# Fitting a Minibinder to Isopentenyldiphosphate Isomerase

A valine sits on a loop of our target, isopentenyldiphosphate isomerase from Actinomycetes, offering both a greasy side chain to cover and a backbone to hydrogen-bond. How should a 71-residue helical minibinder meet it and the surface around it?

Target sequence: MGELVERVDEQDHVVAVVDRGEAIRERWMHRVATIVCRDGDGRILVHRRPDDVSRFPGQFNWMLGGAVDVGESYEEAAVRELAEELGVHADPRFVLKFLCDGVISPYWLGLHEVVITVPVQPDPKEVAWFDWLTEPELEEIVRRSEFVPDAREAFDRYRALGAPSHPFG

Starting binder: SLERLERIARDEFPDAWPRLRAEAAAAGSPEGLSPEEAEEARRASDFRHLVRLYRERGREKEARALLRGYR

Computed backbone of the complex, before any changes:
């Protein structure tokens, strides 16, 4: 059985429960929770996806995340994905939500933020490489072709909020 | 079926289920749906809320069984 997701409309109201693969193939909107992970100095974890994944192989992203499960909130999904992808147990704070026009299909993106002060344990099936970058360093690379396009859109929206609750170094 | 789902939900969660249904109704619903689409949305709403009730109570096995049987 494939993974199920909640299909949503342009106002993020649930209209159906469907197979995730079908939602992507049919371009049905679903929900994705993302997490911007910062260290104690305000640097952001930037990672490269493995070369053998089906979507955006080898590309860079400044967020971790995944699809929201049936019956799960964006925040609950963010907690789960953080634990699954980095081995970190924390409560990411909601920052913004927007309808992302994604390269593959449109989806609602709920962006969260967390400060991590413990060693991370990245799952190699999700993270092939990572480093902690300052915002200026990230800004220099976010427009490169090796960067996930959806992550670029999220970055622009995040920056448009100014300095929303993140520490300054 | 939808009727069977409703019966299970009322039996398992006699207090929480009616409250959740009322909250969902008050929160609003998708607009511009055909009658068939509206029925699917109601089914999805009931289903996702029942999955959530099981998961909130740590009853992951029941939640997974429900998900496997959906459709």
């Amino acid at each position: 059985m494939g993974e199920l997701v909640e299909r949503v409309d342009e106002q993020d109201h649930v209209v159906a429960v469907v197979d995730r693969g079908e939602a992507i193939r049919e371009r049905w909107m679903h929900r994705v929770a993302t997490i911007v992970c910062r260290d104690g100095d305000g640097r952001i974890l930037v990672h490269r996806r493995p070369d053998d994944v089906s979507r955006f192989p080898g590309q860079f992203n400044w967020m971790l995340g995944g699809a929201v499960d049936v019956g799960e909130s964006y925040e609950e999904a963010a907690v789960r994905e953080l634990a699954e992808e980095l081995g970190v147990h924390a409560d990411p704070r909601f920052v913004l939500k927007f309808l992302c026009d994604g390269v593959i299909s449109p989806y609602w993106l709920g962006l969260h933020e967390v400060v991590i002060t413990v060693p991370v344990q990245p799952d190699p099936k999700e993270v092939a490489w990572f480093d902690w970058l300052t915002e200026p360093e990230l800004e220099e690379i976010v427009r490169r072709s090796e960067f996930v396009p959806d992550a670029r859109e999220a970055f622009d929206r995040y920056r448009a909020l100014g300095a929303p609750s993140h520490p300054f170094g | 079926s939808l009727e069977r789902l409703e019966r299970i939900a009322r039996d398992e969660f006699p207090d929480a289920w009616p409250r959740l249904r009322a909250e969902a109704a008050a929160a609003g619903s998708p607009e511009g749906l055909s009658p068939e689409e509206a029925e699917e949305a109601r089914r999805a709403s009931d289903f996702r809320h029942l999955v959530r009730l099981y998961r909130e109570r740590g009853r992951e096995k029941e939640a997974r069984a429900l998900l496997r049987g959906y459709r």

All structures and outcomes here come from computation, and none from experiment.

That valine is the target's Val70. Nearby, the target's strands present Leu4, Val15, Ala16 and Val17, while its Glu6 and Glu76 supply negative charge. The binder faces them mainly with helices 3 and 4.

## 1. Binder positions 40 and 47

On helix 3, Glu40 rests against the target's Ala16, and Phe47 covers the target's Val17 and Val70. True or false: changing glutamate 40 to leucine and phenylalanine 47 to valine would favor binding.

False; it is predicted to disfavor binding strongly, and no reliable complex emerges. Valine may be too short to replace the ring, though either substitution could be responsible.

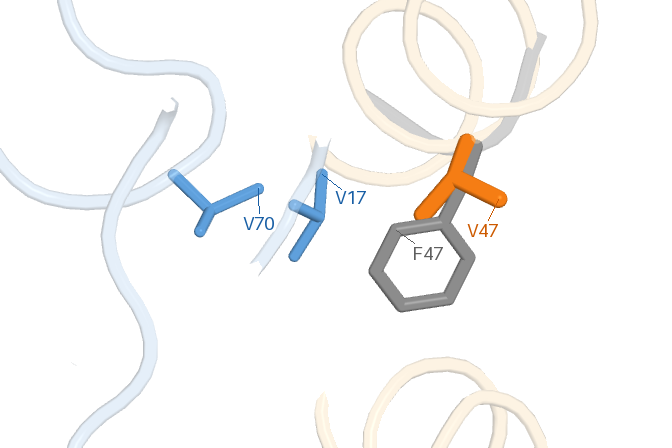
Phenylalanine 47 to valine, with the old side chain gray, the new one orange, and the target's Val17 and Val70 blue. These views use one predicted model apiece and draw its polar contacts as dashes; the text goes by what most predictions agree on, which may be fewer bonds.

## 2. Binder positions 41 and 71

Ala41 on helix 3 touches the target's Val15, while the terminal Arg71 grazes the target's Asp19. What's the likely effect of alanine 41 to serine with arginine 71 to methionine?

A predicted loss in binding. Ser41 adds a hydrogen bond to the backbone of the target's Val14, and Met71 reaches the target's Leu4, so the new contacts don't explain the loss.

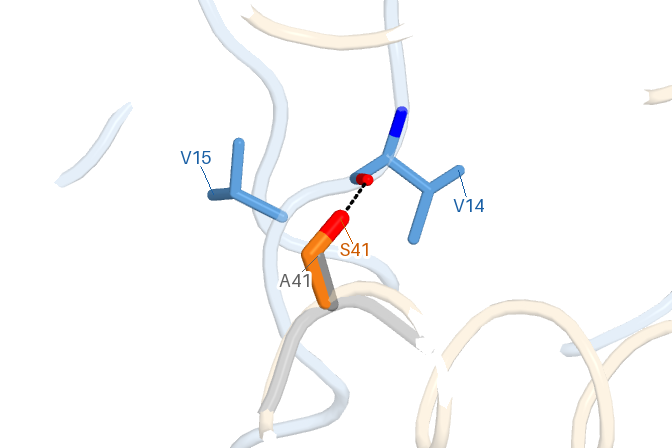
Alanine 41 to serine beside the target's Val14 and Val15.

## 3. Binder positions 52 and 55

Arg52 lies against the target's Gly71 and forms a salt bridge with its Glu76. Further along helix 3, Arg55 hydrogen-bonds to the target's Val70 backbone. Your verdict on arginine 52 to asparagine with arginine 55 to lysine?

Highly detrimental, by prediction, with no dependable placement for the binder. Asparagine cannot form a salt bridge and lysine has less reach than arginine, so both polar links may suffer.

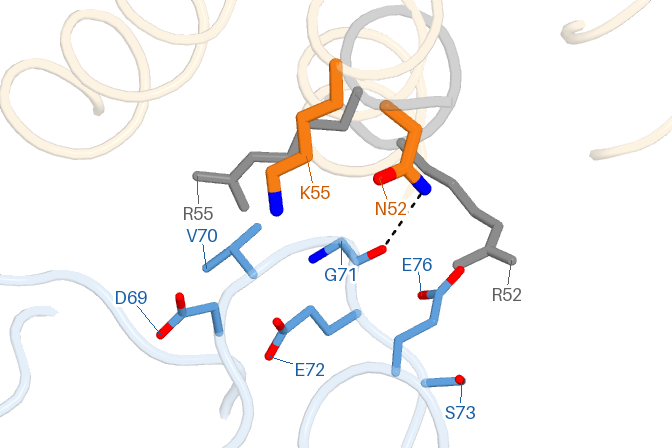
Arginine 52 to asparagine and arginine 55 to lysine near the target's Val70, Gly71 and Glu76.

## 4. Binder positions 30 and 70

Pro30, in a loop, meets the target's His13 and Val15. The binder's Tyr70, on helix 4, covers the target's Leu4 and Val17. Does the binder bind better with proline 30 to aspartate and tyrosine 70 to phenylalanine?

No, predicted binding is far worse, and the arrangement becomes uncertain. An extra carboxylate may be unwelcome beside this acidic target, although the missing hydroxyl could also matter.

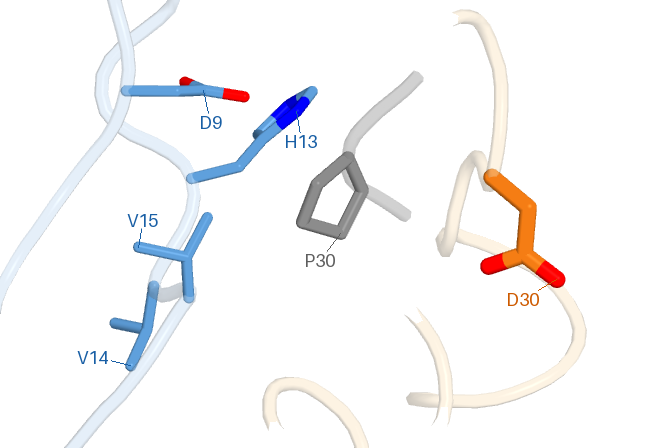
Proline 30 to aspartate, laid onto the earlier design's pose, near the target's Asp9, His13, Val14 and Val15.

## 5. Binder position 68

Arg68 on helix 4 only brushes the target's Met1. True or false: relative to the best design so far, still our starting sequence, arginine 68 to histidine would favor binding.

False; computed binding is about the same. Histidine brushes that methionine just as lightly, suggesting that this peripheral position contributes little. We keep arginine.

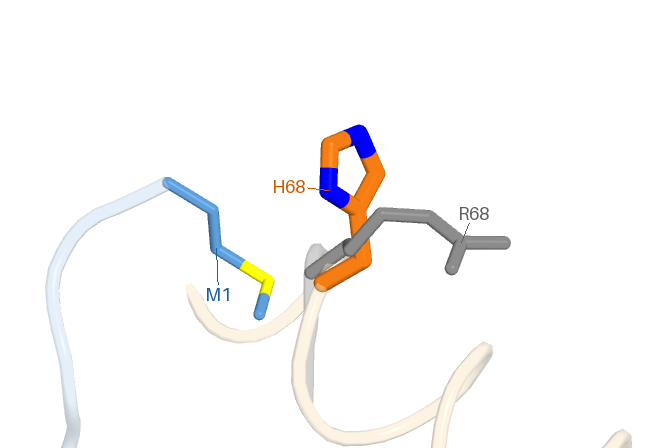
Arginine 68 to histidine beside the target's Met1.

## 6. Binder position 46

Asp46 belongs to helix 3 but makes no lasting contact with the target. What's the likely effect of aspartate 46 to valine?

A predicted gain in binding, and we carry it forward. Val46 makes no lasting contact either. Elsewhere, Phe47 picks up the target's Leu4, while Pro30 loses its contacts and Arg55 its hydrogen bond. That exchange hardly explains a gain; perhaps removing a negative charge eases repulsion from the acidic target.

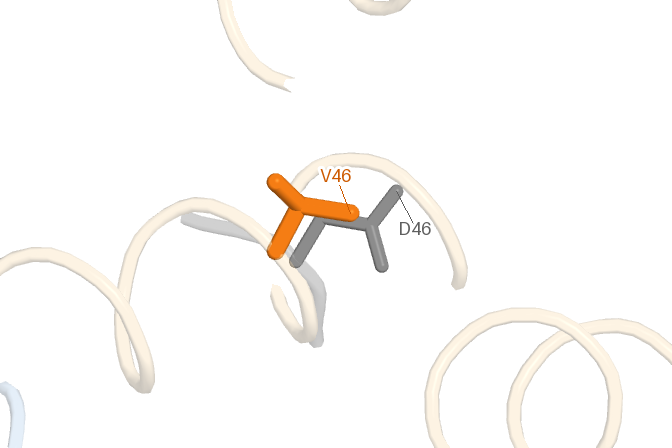
Aspartate 46 to valine, with no target residue close enough to be drawn.

## 7. Binder positions 55 and 67

Arg55 now only skims the target's Val70, while Leu67 on helix 4 sits against it. Verdict on arginine 55 to leucine with leucine 67 to valine?

Severely detrimental in the prediction, which finds no convincing complex. Valine is shorter than leucine and less comfortable in a helix, and leucine's side chain cannot hydrogen-bond, so both substitutions may loosen the hold on the target's loop.

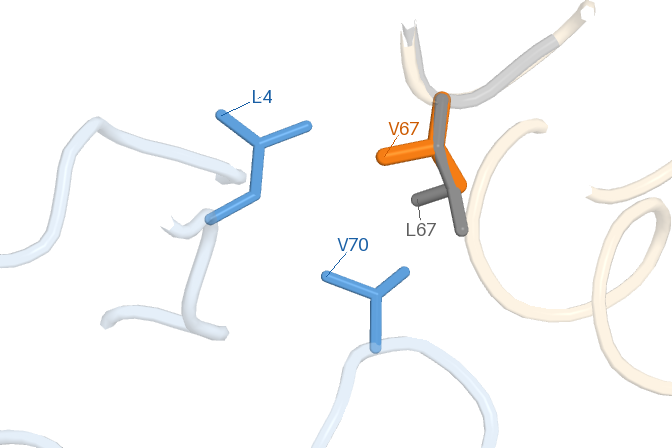
Leucine 67 to valine, laid onto the earlier design's pose, with the target's Leu4 and Val70.

## 8. Binder positions 47 and 60

Phe47 spans the target's Leu4, Val17 and Val70, whereas Glu60 on helix 4 has no regular partner there. Is binding better with phenylalanine 47 to leucine and glutamate 60 to arginine?

Yes, it is predicted to be better, and both substitutions stay. Leu47 retains only the target's Val17, but Leu67 takes up the target's Leu4 and Arg55 regains its backbone hydrogen bond. Val51 and Arg52 release the target's Val70 and Gly71, respectively. The smaller hydrophobic residue may let the helices settle, or the charge reversal may help from a distance.

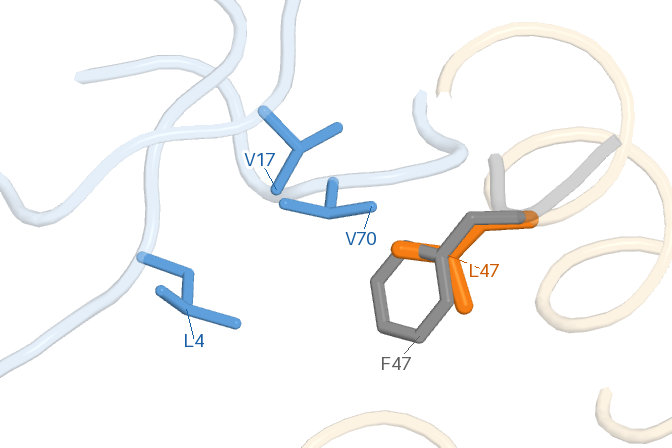
Phenylalanine 47 to leucine among the target's Leu4, Val17 and Val70.

## 9. Binder positions 40 and 44

Glu40 and Ala44, a helical turn apart, both touch the target's Ala16. True or false: glutamate 40 to aspartate with alanine 44 to methionine would favor binding.

False; modelled binding falls sharply. Met44 spreads along the target from Val14 to Val17, yet Asp40 makes no stable contact and Ala41 leaves the target's Val15. Methionine may prop the helix away, while aspartate may simply be too short.

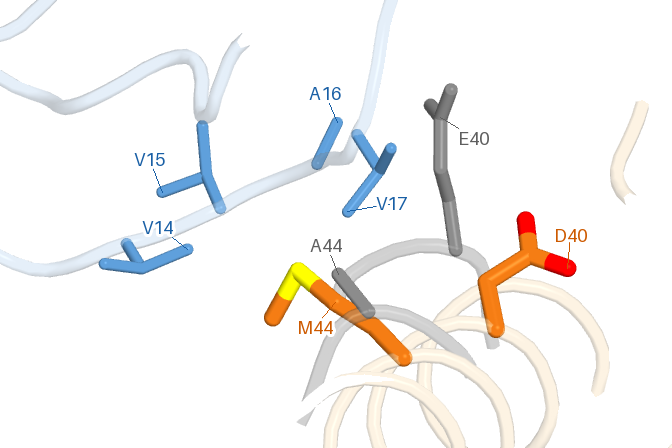
Alanine 44 to methionine and glutamate 40 to aspartate along the target's Val14 to Val17.

## 10. Binder positions 44 and 67

Ala44 faces the target's Ala16, and Leu67 bridges the target's Leu4 and Val70. What should we expect from alanine 44 to serine with leucine 67 to tyrosine?

A large predicted loss. Ser44 hydrogen-bonds to the target's Val17 backbone, and Tyr67 bonds to the target's Asp69 and, backbone to backbone, its Leu4. But the binder shifts, and despite other added contacts, Ala41 and Tyr70 lose the target's Val15 and Val17, respectively. The new bonds may not repay the disturbed packing.

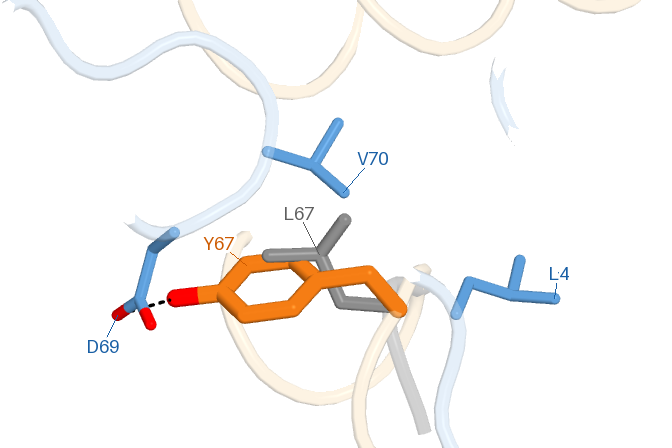
Leucine 67 to tyrosine, with the old binder laid onto the new pose, near the target's Leu4, Asp69 and Val70.

## 11. Binder positions 30 and 50

In the best design so far, neither the loop's Pro30 nor Leu50 on helix 3 consistently touches the target. Your verdict on proline 30 to arginine with leucine 50 to alanine?

Beneficial, by prediction, so we keep both. Arg30 lies against the target's His13 and hydrogen-bonds to its Val14 backbone, and Arg52 recovers the target's Gly71. Arginine's reach and charge are plausible causes, though Ala50, still out of contact, could help indirectly.

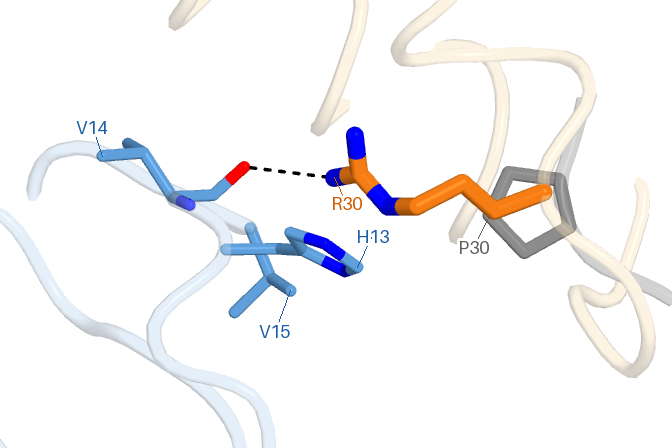
Proline 30 to arginine beside the target's His13, Val14 and Val15.

## 12. Binder positions 30 and 44

Arg30 now engages the target's His13 and Val14, and Ala44 still meets its Ala16. Does the binder do better with arginine 30 to proline and alanine 44 to serine?

No, computed binding is much worse. Proline gives up the loop's contacts. Ser44 again bonds to the target's Val17 backbone, and again Ala41 loses the target's Val15. The repetition suggests that even a hydroxyl crowds this spot, but serine has not been tested alone.

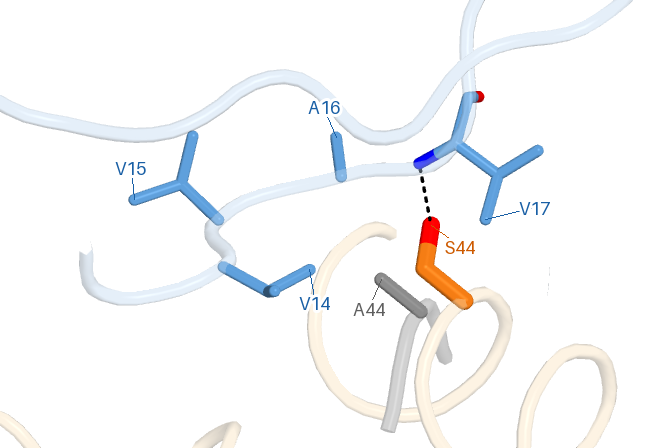
Alanine 44 to serine against the target's Val14 to Val17.

## 13. Binder positions 47 and 52

Leu47 covers the target's Val17, while Arg52 touches the target's Gly71 and pairs with its Glu76. True or false: leucine 47 to aspartate with arginine 52 to lysine would favor binding.

False; binding is expected to be far weaker, and the binder finds no settled position. Burying a carboxylate against valine is probably costly, and lysine may reproduce arginine's salt bridge poorly.

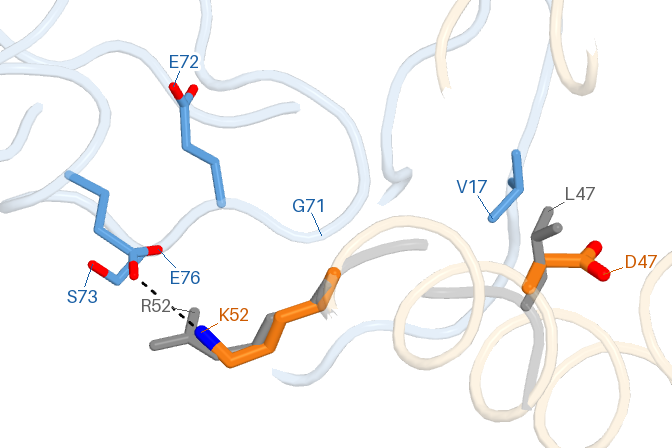
Leucine 47 to aspartate and arginine 52 to lysine near the target's Val17, Gly71 and Glu76.

## 14. Binder positions 55 and 67

Arg55 bonds to the target's Val70 backbone, and Leu67 touches both that valine and the target's Leu4. What's the likely effect of arginine 55 to glutamate with leucine 67 to isoleucine?

A steep drop in predicted binding. Glu55 disengages and Ile67 keeps only the target's Leu4, although Leu47 and Val51 now reach the target's Val70. Glutamate cannot donate the lost hydrogen bond and is probably repelled by the acidic loop; isoleucine's branching may also fit poorly.

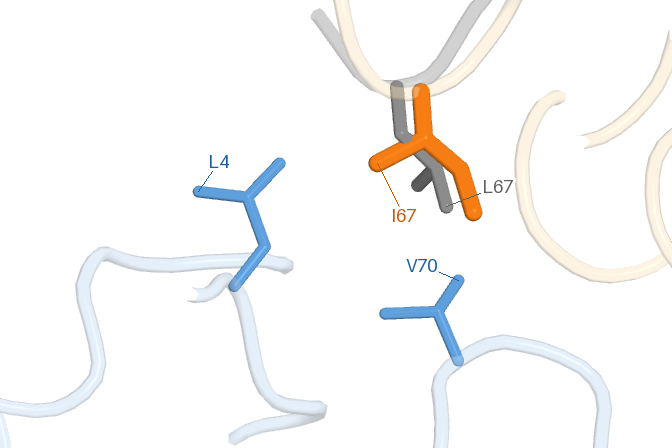
Leucine 67 to isoleucine with the target's Leu4 and Val70.

## 15. Binder positions 44 and 71

Ala44 sits on the target's Ala16, and Arg71 now leans on the target's Leu4. Verdict on alanine 44 to tyrosine with arginine 71 to methionine?

Strongly detrimental, as modelled, with no trustworthy complex to inspect. Most likely an aromatic ring cannot fit where the helix runs so close to the strand, though losing Arg71 may add to the cost.

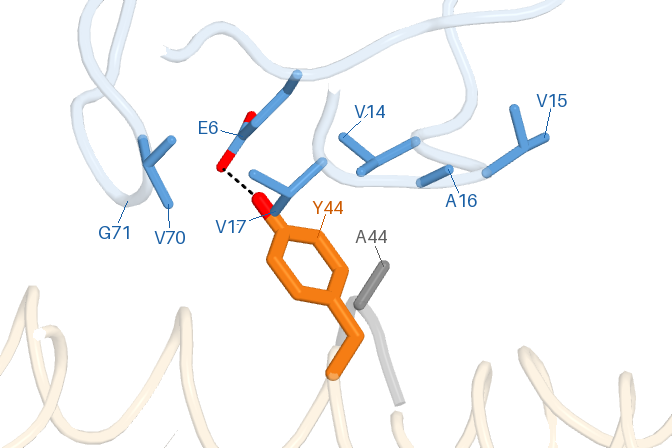
Alanine 44 to tyrosine near the target's Glu6, Val14 to Val17, and Val70.

## 16. Binder positions 48 and 70

Arg48 on helix 3 forms a salt bridge with the target's Glu6 and touches its Val14, close to its positively charged Arg31. The binder's Tyr70 covers the target's Leu4 and Val17. Is binding better with arginine 48 to lysine and tyrosine 70 to phenylalanine?

No, it is predicted to be worse. Lys48 keeps the same neighbors but loses the salt bridge, and Phe70 loses the target's Leu4. Lysine perhaps retains the repulsion with less of the compensating attraction, and the reduced packing may also count.

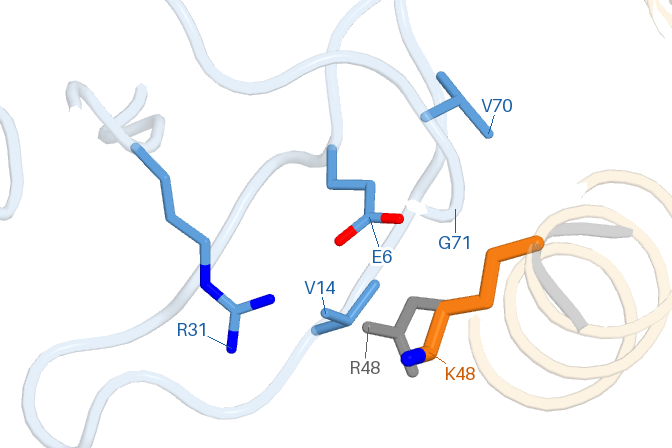
Arginine 48 to lysine among the target's Glu6, Val14 and Arg31.

## 17. Binder positions 70 and 71

The binder's Tyr70 and Arg71 share the target's Leu4, with the tyrosine also covering its Val17. True or false: tyrosine 70 to tryptophan with arginine 71 to glutamine would favor binding.

False; it is expected to disfavor binding. Trp70 preserves the packing and adds a hydrogen bond to the target's Val17 backbone, but Gln71 merely grazes the target's Met1. Losing arginine's contact and charge may outweigh the new bond, or the larger ring may carry its own cost.

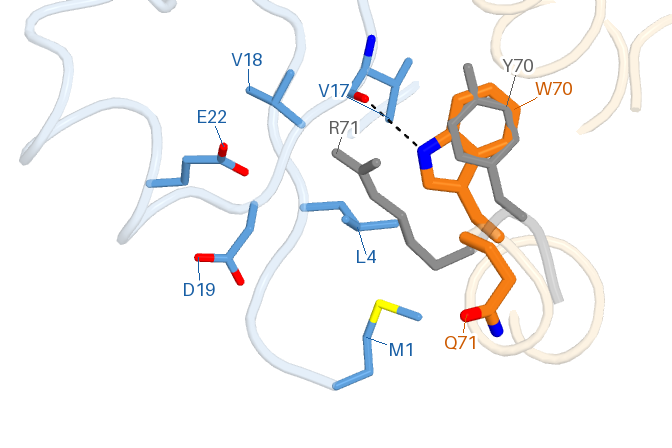
Tyrosine 70 to tryptophan and arginine 71 to glutamine near the target's Met1, Leu4 and Val17.

## What does this target want?

The best design overall comes from trial 11 and is predicted to bind far better than the start. It carries proline 30 to arginine, aspartate 46 to valine, phenylalanine 47 to leucine, leucine 50 to alanine and glutamate 60 to arginine.

Final binder: SLERLERIARDEFPDAWPRLRAEAAAAGSREGLSPEEAEEARRASVLRHAVRLYRERGRRKEARALLRGYR

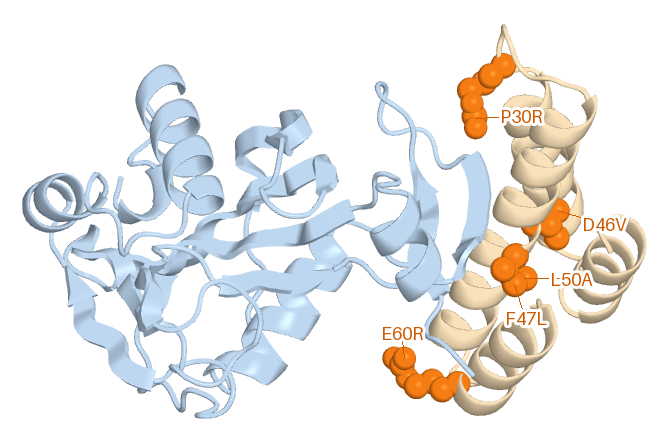
The whole final complex, with the target pale blue, the binder pale orange, and side chains that differ from the start as orange spheres.

The predictions favor a close, hydrophobic center. The binder's small Ala41 and Ala44, flanked by Glu40, lie against the target's Val15 and Ala16. The binder's Leu47, Leu67 and Tyr70 together cover the target's Leu4, Val17 and Val70.

Around that center, they favor arginines. The binder's Arg48 and Arg52 pair with the target's Glu6 and Glu76, Arg30 and Arg55 bond to the target's backbone at Val14 and Val70, and Arg71 rests on the target's Leu4. Every improvement also makes the binder more positive, including at positions outside the interface. Since most substitutions come in pairs, these individual preferences remain inferences.

What should we avoid? The predictions argue against enlarging position 44, placing acidic residues at 30, 47 or 55, replacing leucine at 67, and trading away the interface arginines, even for lysine. They also discourage accepting a new hydrogen bond at the price of existing packing.